# Minibinder variants against a bacterial HTH luxR-type domain-containing protein

Target sequence: MNESSIYLTGREKDVLKLMIAGYSNPQISEKLSISLSTVKAHVSAIIDKFGVTNRTEVTREAFKRGFIDNDE

Starting binder: SIEALRRARDIIAEYEDPQGHDLPPFDEDSSEALEELFGRPVLKAELSLEERRLFILYNYGAAVLKAPAITPPEIRRLAERIIAEVKRLR

All structures and outcomes described here come from computation, and no affinity has been measured.

## The binder loop and helix 3

Variant 1 combines F26L and R52L and is predicted to impair binding relative to its parent, the starting design. In the parent, loop residue F26 rests against target A41, while R52 in helix 3 grazes target I47, V52 and T53. The variant has no reliable pose, so lost aromatic surface is only a possible explanation.

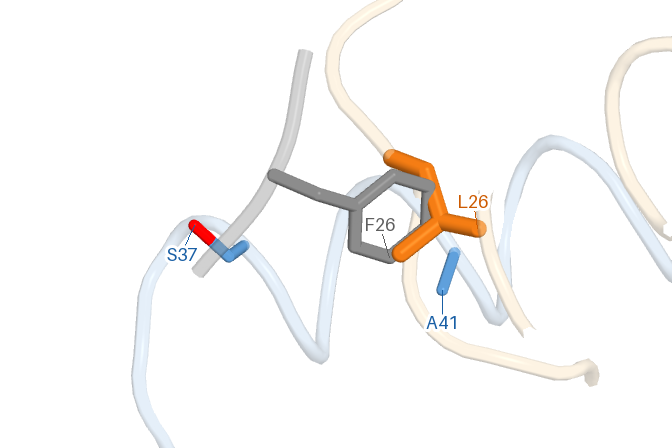
F26L overlaid on the parent pose near target S37 and A41, with the old side chain gray, the new one orange and target residues blue. Throughout, dashed lines are the polar contacts of just the one model drawn; the text counts only contacts that most of the models share.

Variant 2, with D22E, E50R and R52L, is expected to reduce affinity. Binder D22 originally brushes target S35 and T38, and E50 in helix 3 has no lasting contact. The new complex is too uncertain to interpret, and the parent is retained.

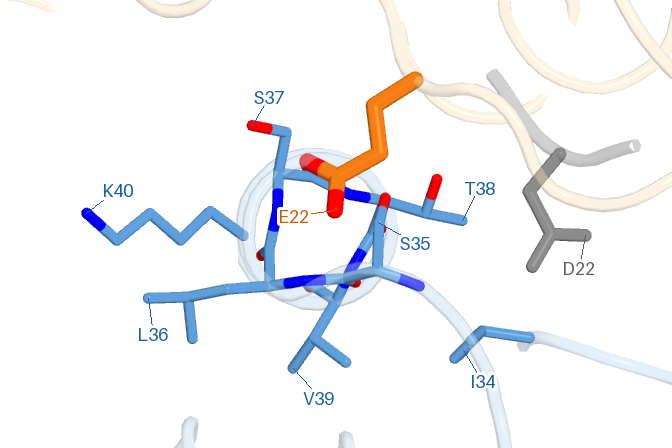
D22E overlaid on the parent pose beside target S35 and T38.

With P18E and P25T in variant 3, predicted affinity falls. Binder P18 in helix 1 makes no steady contact, and P25 in the loop only skims target S37. Replacing prolines may loosen the backbone, but no dependable pose is available to test this.

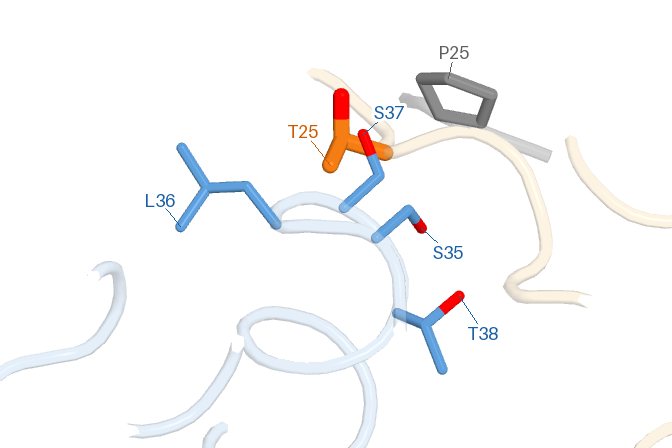
P25T overlaid on the parent pose near target S35, S37 and T38.

Variant 4 carries E16F, D22E and P25T and is predicted to improve binding, becoming the parent. Where D22 made glancing contact, E22 lies against target I34 and S35 and hydrogen-bonds to the S35 side chain and backbone. Binder E14 also gains a hydrogen bond to target Y7, while F16 stays uninvolved and T25 remains marginal. Glutamate's extra methylene plausibly brings the carboxylate within reach, although variant 2 shows that D22E does not help in every combination.

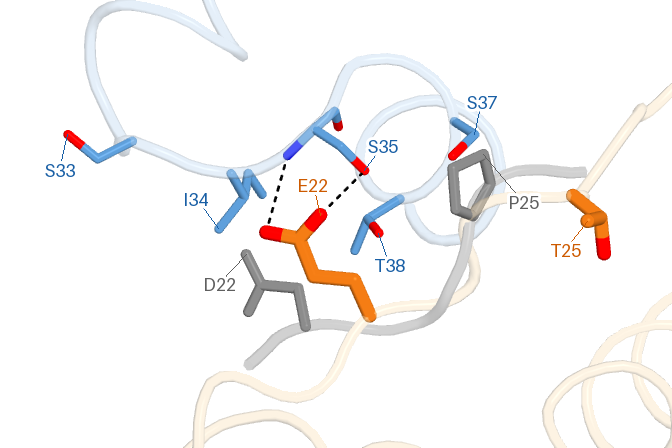
D22E and P25T with target I34, S35, S37 and T38.

A4R, A33L and R52L in variant 5 are expected to enhance affinity, and all are carried forward. Binder positions 4 and 33, in helices 1 and 2, contact the target neither before nor after. L52 lies against target T53 as R52 did, and binder I56 gains contact with target S44. Leucine may suit the threonine's methyl group, but R52L also appeared in two unfavorable variants and cannot be credited alone.

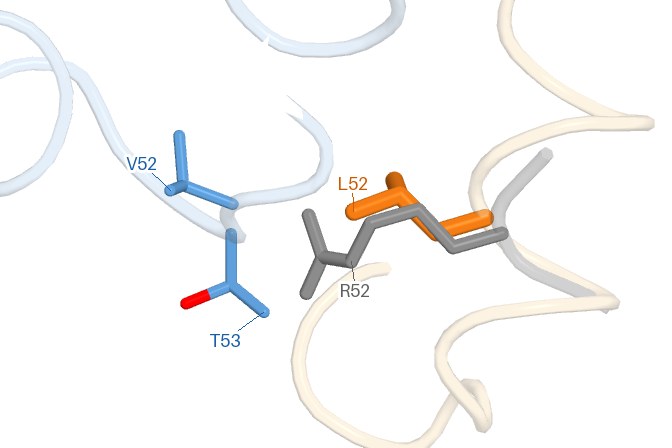
R52L beside target V52 and T53.

## Helix 1 and the surface around target D48

Variant 6 introduces R6Q and E50R, and predicted affinity rises, making it the parent. The salt bridge from binder R6 to target D48 gives way to a hydrogen bond and close packing by Q6. R50 forms no steady contact, but neighboring L49 now meets target G51 and V52. A neutral amide may fit better here because binder R9 already pairs with D48, and target K49 is positive.

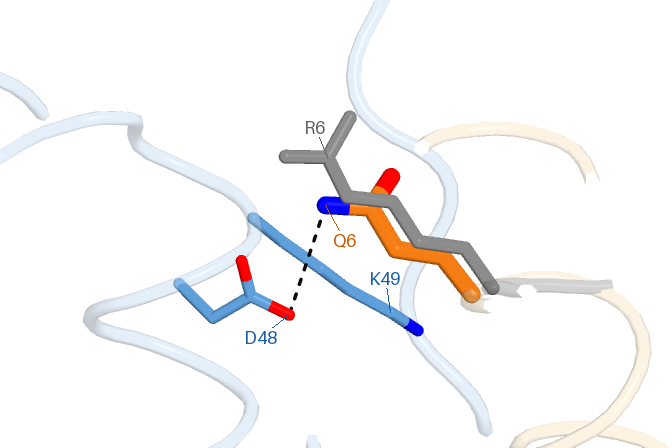
R6Q beside target D48 and K49.

I2F, R7K and Y60Q in variant 7 are predicted to impair binding severely. The light contacts of binder I2 with target D48 and of Y60 with target A41 disappear. K7 avoids the like-charge approach of R7 to target K49, but Q6 leaves D48 for K49, and binder R9 loses target A45. These peripheral substitutions may shift helix 1, and none is kept.

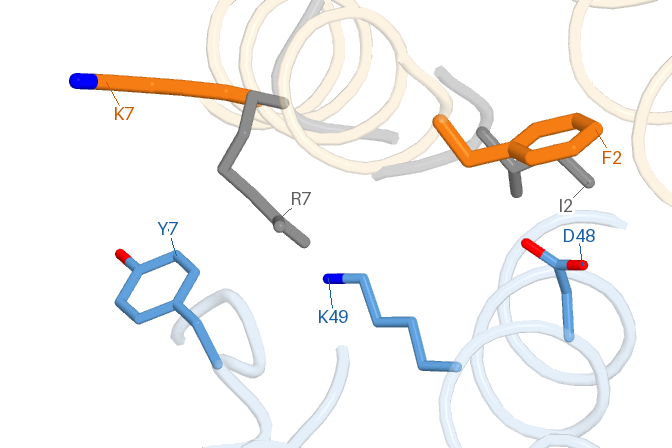
R7K and I2F near target Y7, D48 and K49.

Variant 8, pairing Q6R with L43P, is expected to reduce affinity. Binder R6 restores the salt bridge to target D48 in place of glutamine's hydrogen bond, and loop position 43 stays out of contact. Elsewhere, binder E28 loses its salt bridge to target K40, so one ion pair is gained as another is lost.

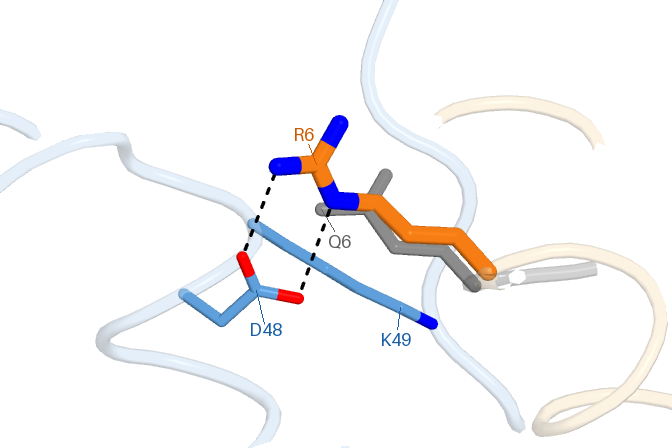
Q6R beside target D48 and K49.

## Loop contacts and the flanking helices

For variant 9, with E22Q and T25L, predicted affinity falls sharply, and no credible pose emerges. In the parent, binder E22 hydrogen-bonds to target S35 and T38, while T25 only grazes target S37. An amide accepts hydrogen bonds less strongly than a carboxylate, which may matter here, although the leucine could also contribute.

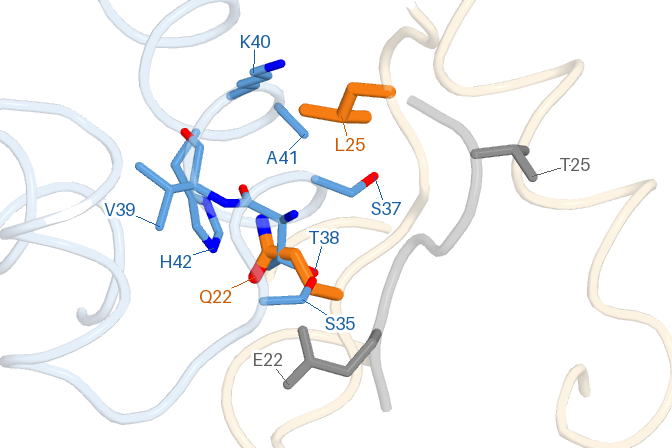
E22Q and T25L overlaid on the parent pose near target S35, S37 and T38.

Variant 10 joins Q6R to N59H and is expected to reduce affinity greatly. It replaces the glutamine bonded to target D48 and a helix 3 asparagine with no stable contact. The pose is uncertain, leaving the size of the decline unexplained.

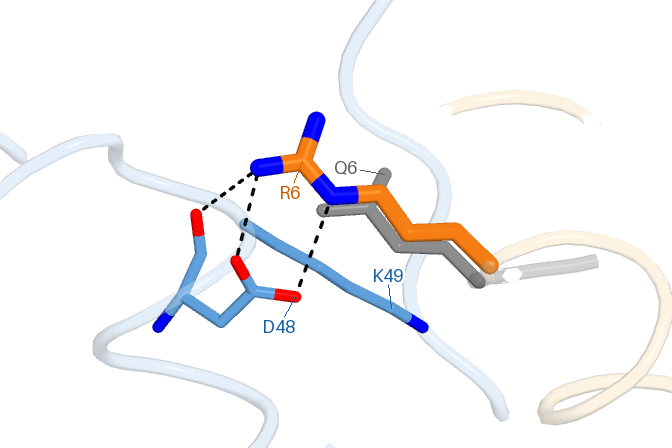
Q6R with target D48 and K49.

F26M, E28D and I56V in variant 11 are predicted to impair binding strongly. Binder F26 spans target S37, K40, A41 and S44, whereas M26 retains only A41. D28 loses the salt bridge that E28 made to target K40, and V56 keeps target D48 but loses S44. Each replacement is smaller, suggesting that this surface needs bulk and reach.

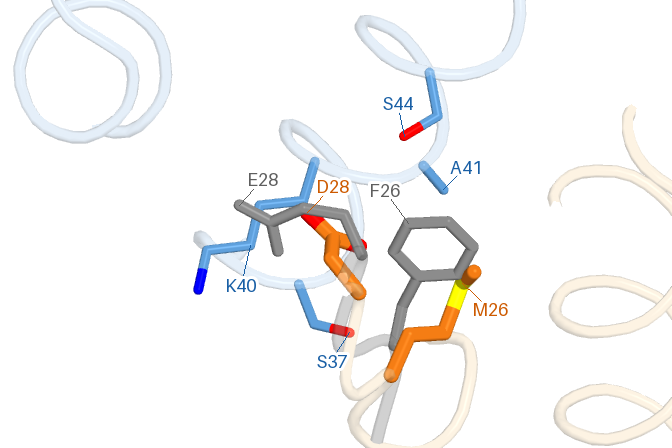
F26M and E28D against target S37, K40, A41 and S44.

Variant 12 carries I2F and Q6R, and predicted affinity falls steeply. Both binder positions lie by target D48 in the parent, I2 only marginally, and their replacements yield no trustworthy pose. Every return to arginine at position 6 has accompanied a decline, though always alongside another substitution.

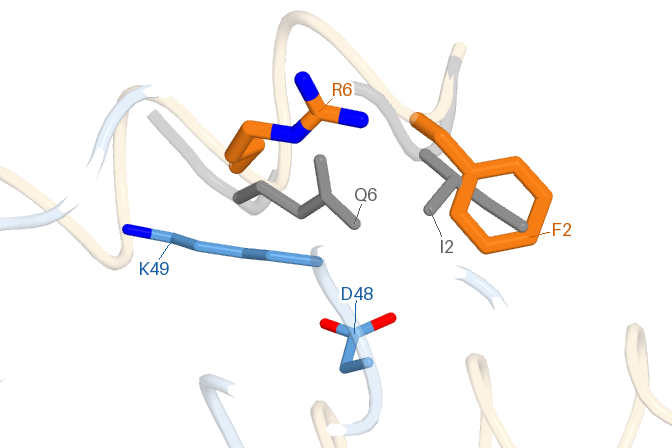
Q6R and I2F overlaid on the parent pose near target D48 and K49.

E28K and L52R in variant 13 are expected to reduce affinity markedly. Binder E28 pairs with target K40 in the parent, and L52 rests on target T53. The variant's placement is unreliable, but a lysine facing K40 would plausibly turn attraction into repulsion.

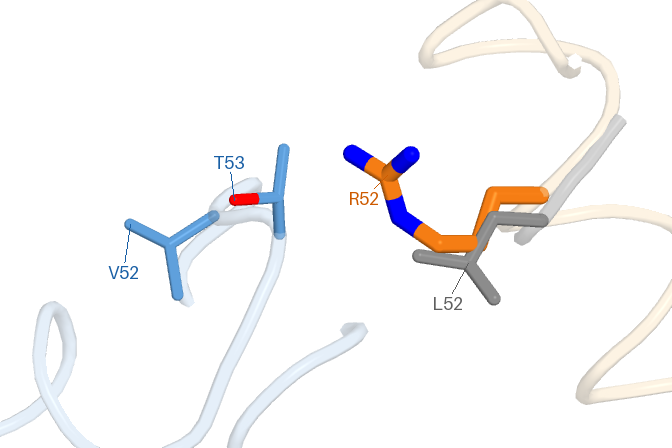
L52R beside target V52 and T53.

## Helix 3 and the polar contacts across the interface

Variant 14, comprising E14L, R53S and I56F, is predicted to impair binding substantially. Leucine cannot reproduce the hydrogen bond from binder E14 to target Y7. Serine lacks the charge and length with which R53 engages both the carboxylate and backbone of target D48, and phenylalanine may crowd the place of I56 against target S44 and D48. Without a clear pose, these remain inferences.

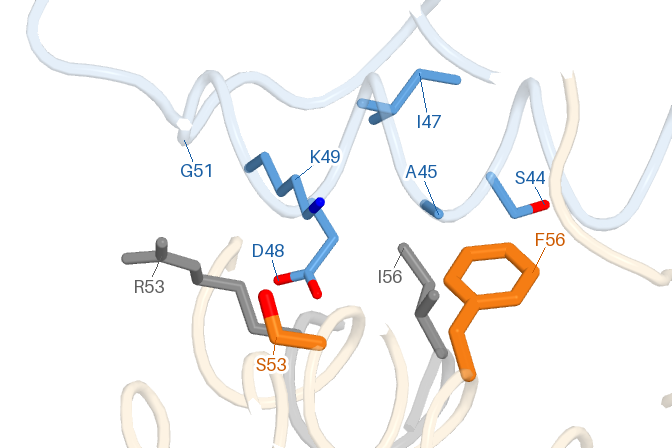
I56F and R53S overlaid on the parent pose near target S44 and D48.

With E22D and R53N in variant 15, predicted affinity falls considerably. Binder D22 still touches target S35 but loses the hydrogen bonds to S35 and T38. N53 touches target D48 without arginine's salt bridge or backbone hydrogen bond, and binder E28 loses its salt bridge to target K40. The shorter side chains appear to preserve proximity without the specific polar interactions.

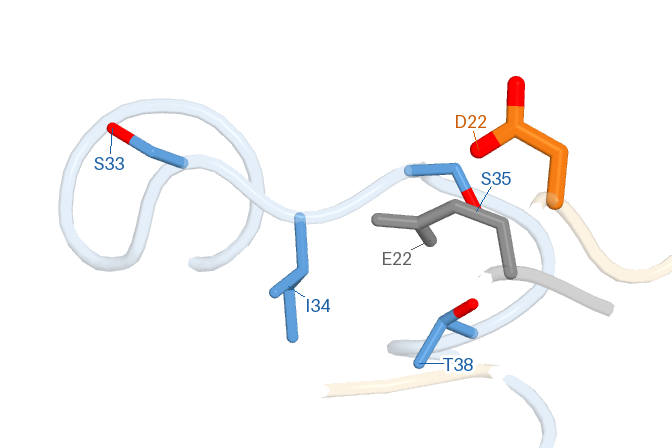
E22D near target I34, S35 and T38.

Variant 16 introduces P18E and A45S and is expected to enhance affinity, so it becomes the parent. Neither binder position, in helix 1 and a loop respectively, contacts the target steadily before or after. Nearby, binder D17 moves from simple contact with target R11 to a salt bridge. Removing the proline may let D17 reorient, but P18E is not isolated and was also part of unfavorable variant 3.

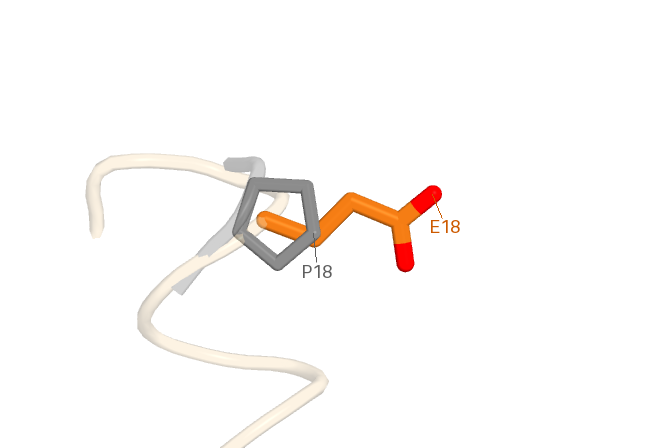
P18E, with no target residue close enough to be drawn.

R9Y, L52Y and R53Q in variant 17 are predicted to impair binding heavily. The substitutions remove both binder arginines that pair with target D48 and enlarge the residue facing target T53. No convincing pose results, and lost charge complementarity is a likely contributor.

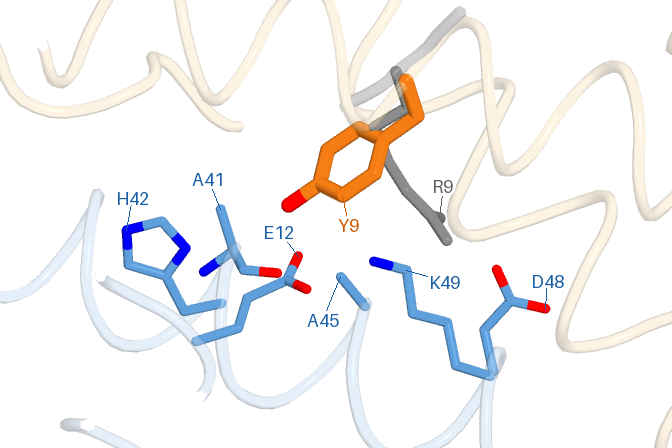
R9Y overlaid on the parent pose near target A45, D48 and K49.

Variant 18, with D17G, L23D and L49F, is expected to reduce affinity drastically, and its pose is unresolved. Glycine cannot keep the salt bridge from binder D17 to target R11. L23 hydrogen-bonds to target T38 through its backbone, so aspartate could disturb that bond only indirectly. Phenylalanine may be too bulky where L49 meets target G51 and V52.

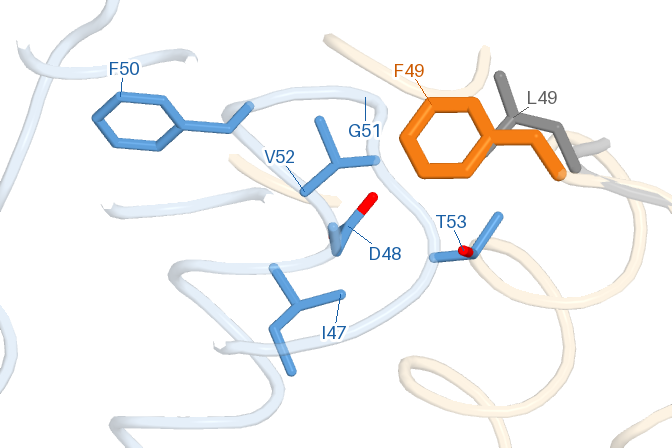
L49F overlaid on the parent pose near target G51 and V52.

## The assembled interface

Variant 16 is the best design overall, with a confidently modelled interface and predicted binding far stronger than at the start. It carries A4R, R6Q, E16F, P18E, D22E, P25T, A33L, A45S, E50R and R52L.

Final binder: SIERLQRARDIIAEYFDEQGHELPTFDEDSSELLEELFGRPVLKSELSLRELRLFILYNYGAAVLKAPAITPPEIRRLAERIIAEVKRLR

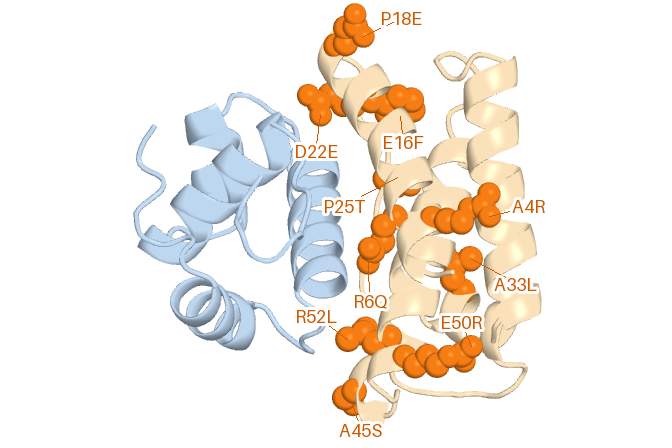
The final complex, with the target pale blue, the binder pale orange and side chains that differ from the start as orange spheres.

The predictions favor surrounding target D48 with arginines at binder positions 9 and 53 and a neutral glutamine at position 6. They also favor acidic binder residues opposite the target's basic ones: D10 at K49, D17 at R11 and E28 at K40. Binder E22 supplies a long hydrogen-bond acceptor for target S35 and T38, and E14 does the same for target Y7.

For packing, the models prefer binder F26 across target S37, K40, A41 and S44, with Y60 also meeting A41. Medium-sized aliphatic residues suit helix 3: L49 against target G51 and V52, L52 against T53, and I56 against S44 and D48.

Because substitutions were always combined, these preferences are inferred. The predictions argue against shortening or neutralizing E22 and R53, shortening or reversing the charge of E28, shrinking F26, restoring arginine at position 6, and placing aromatic residues at binder positions 2, 9, 49, 52 or 56.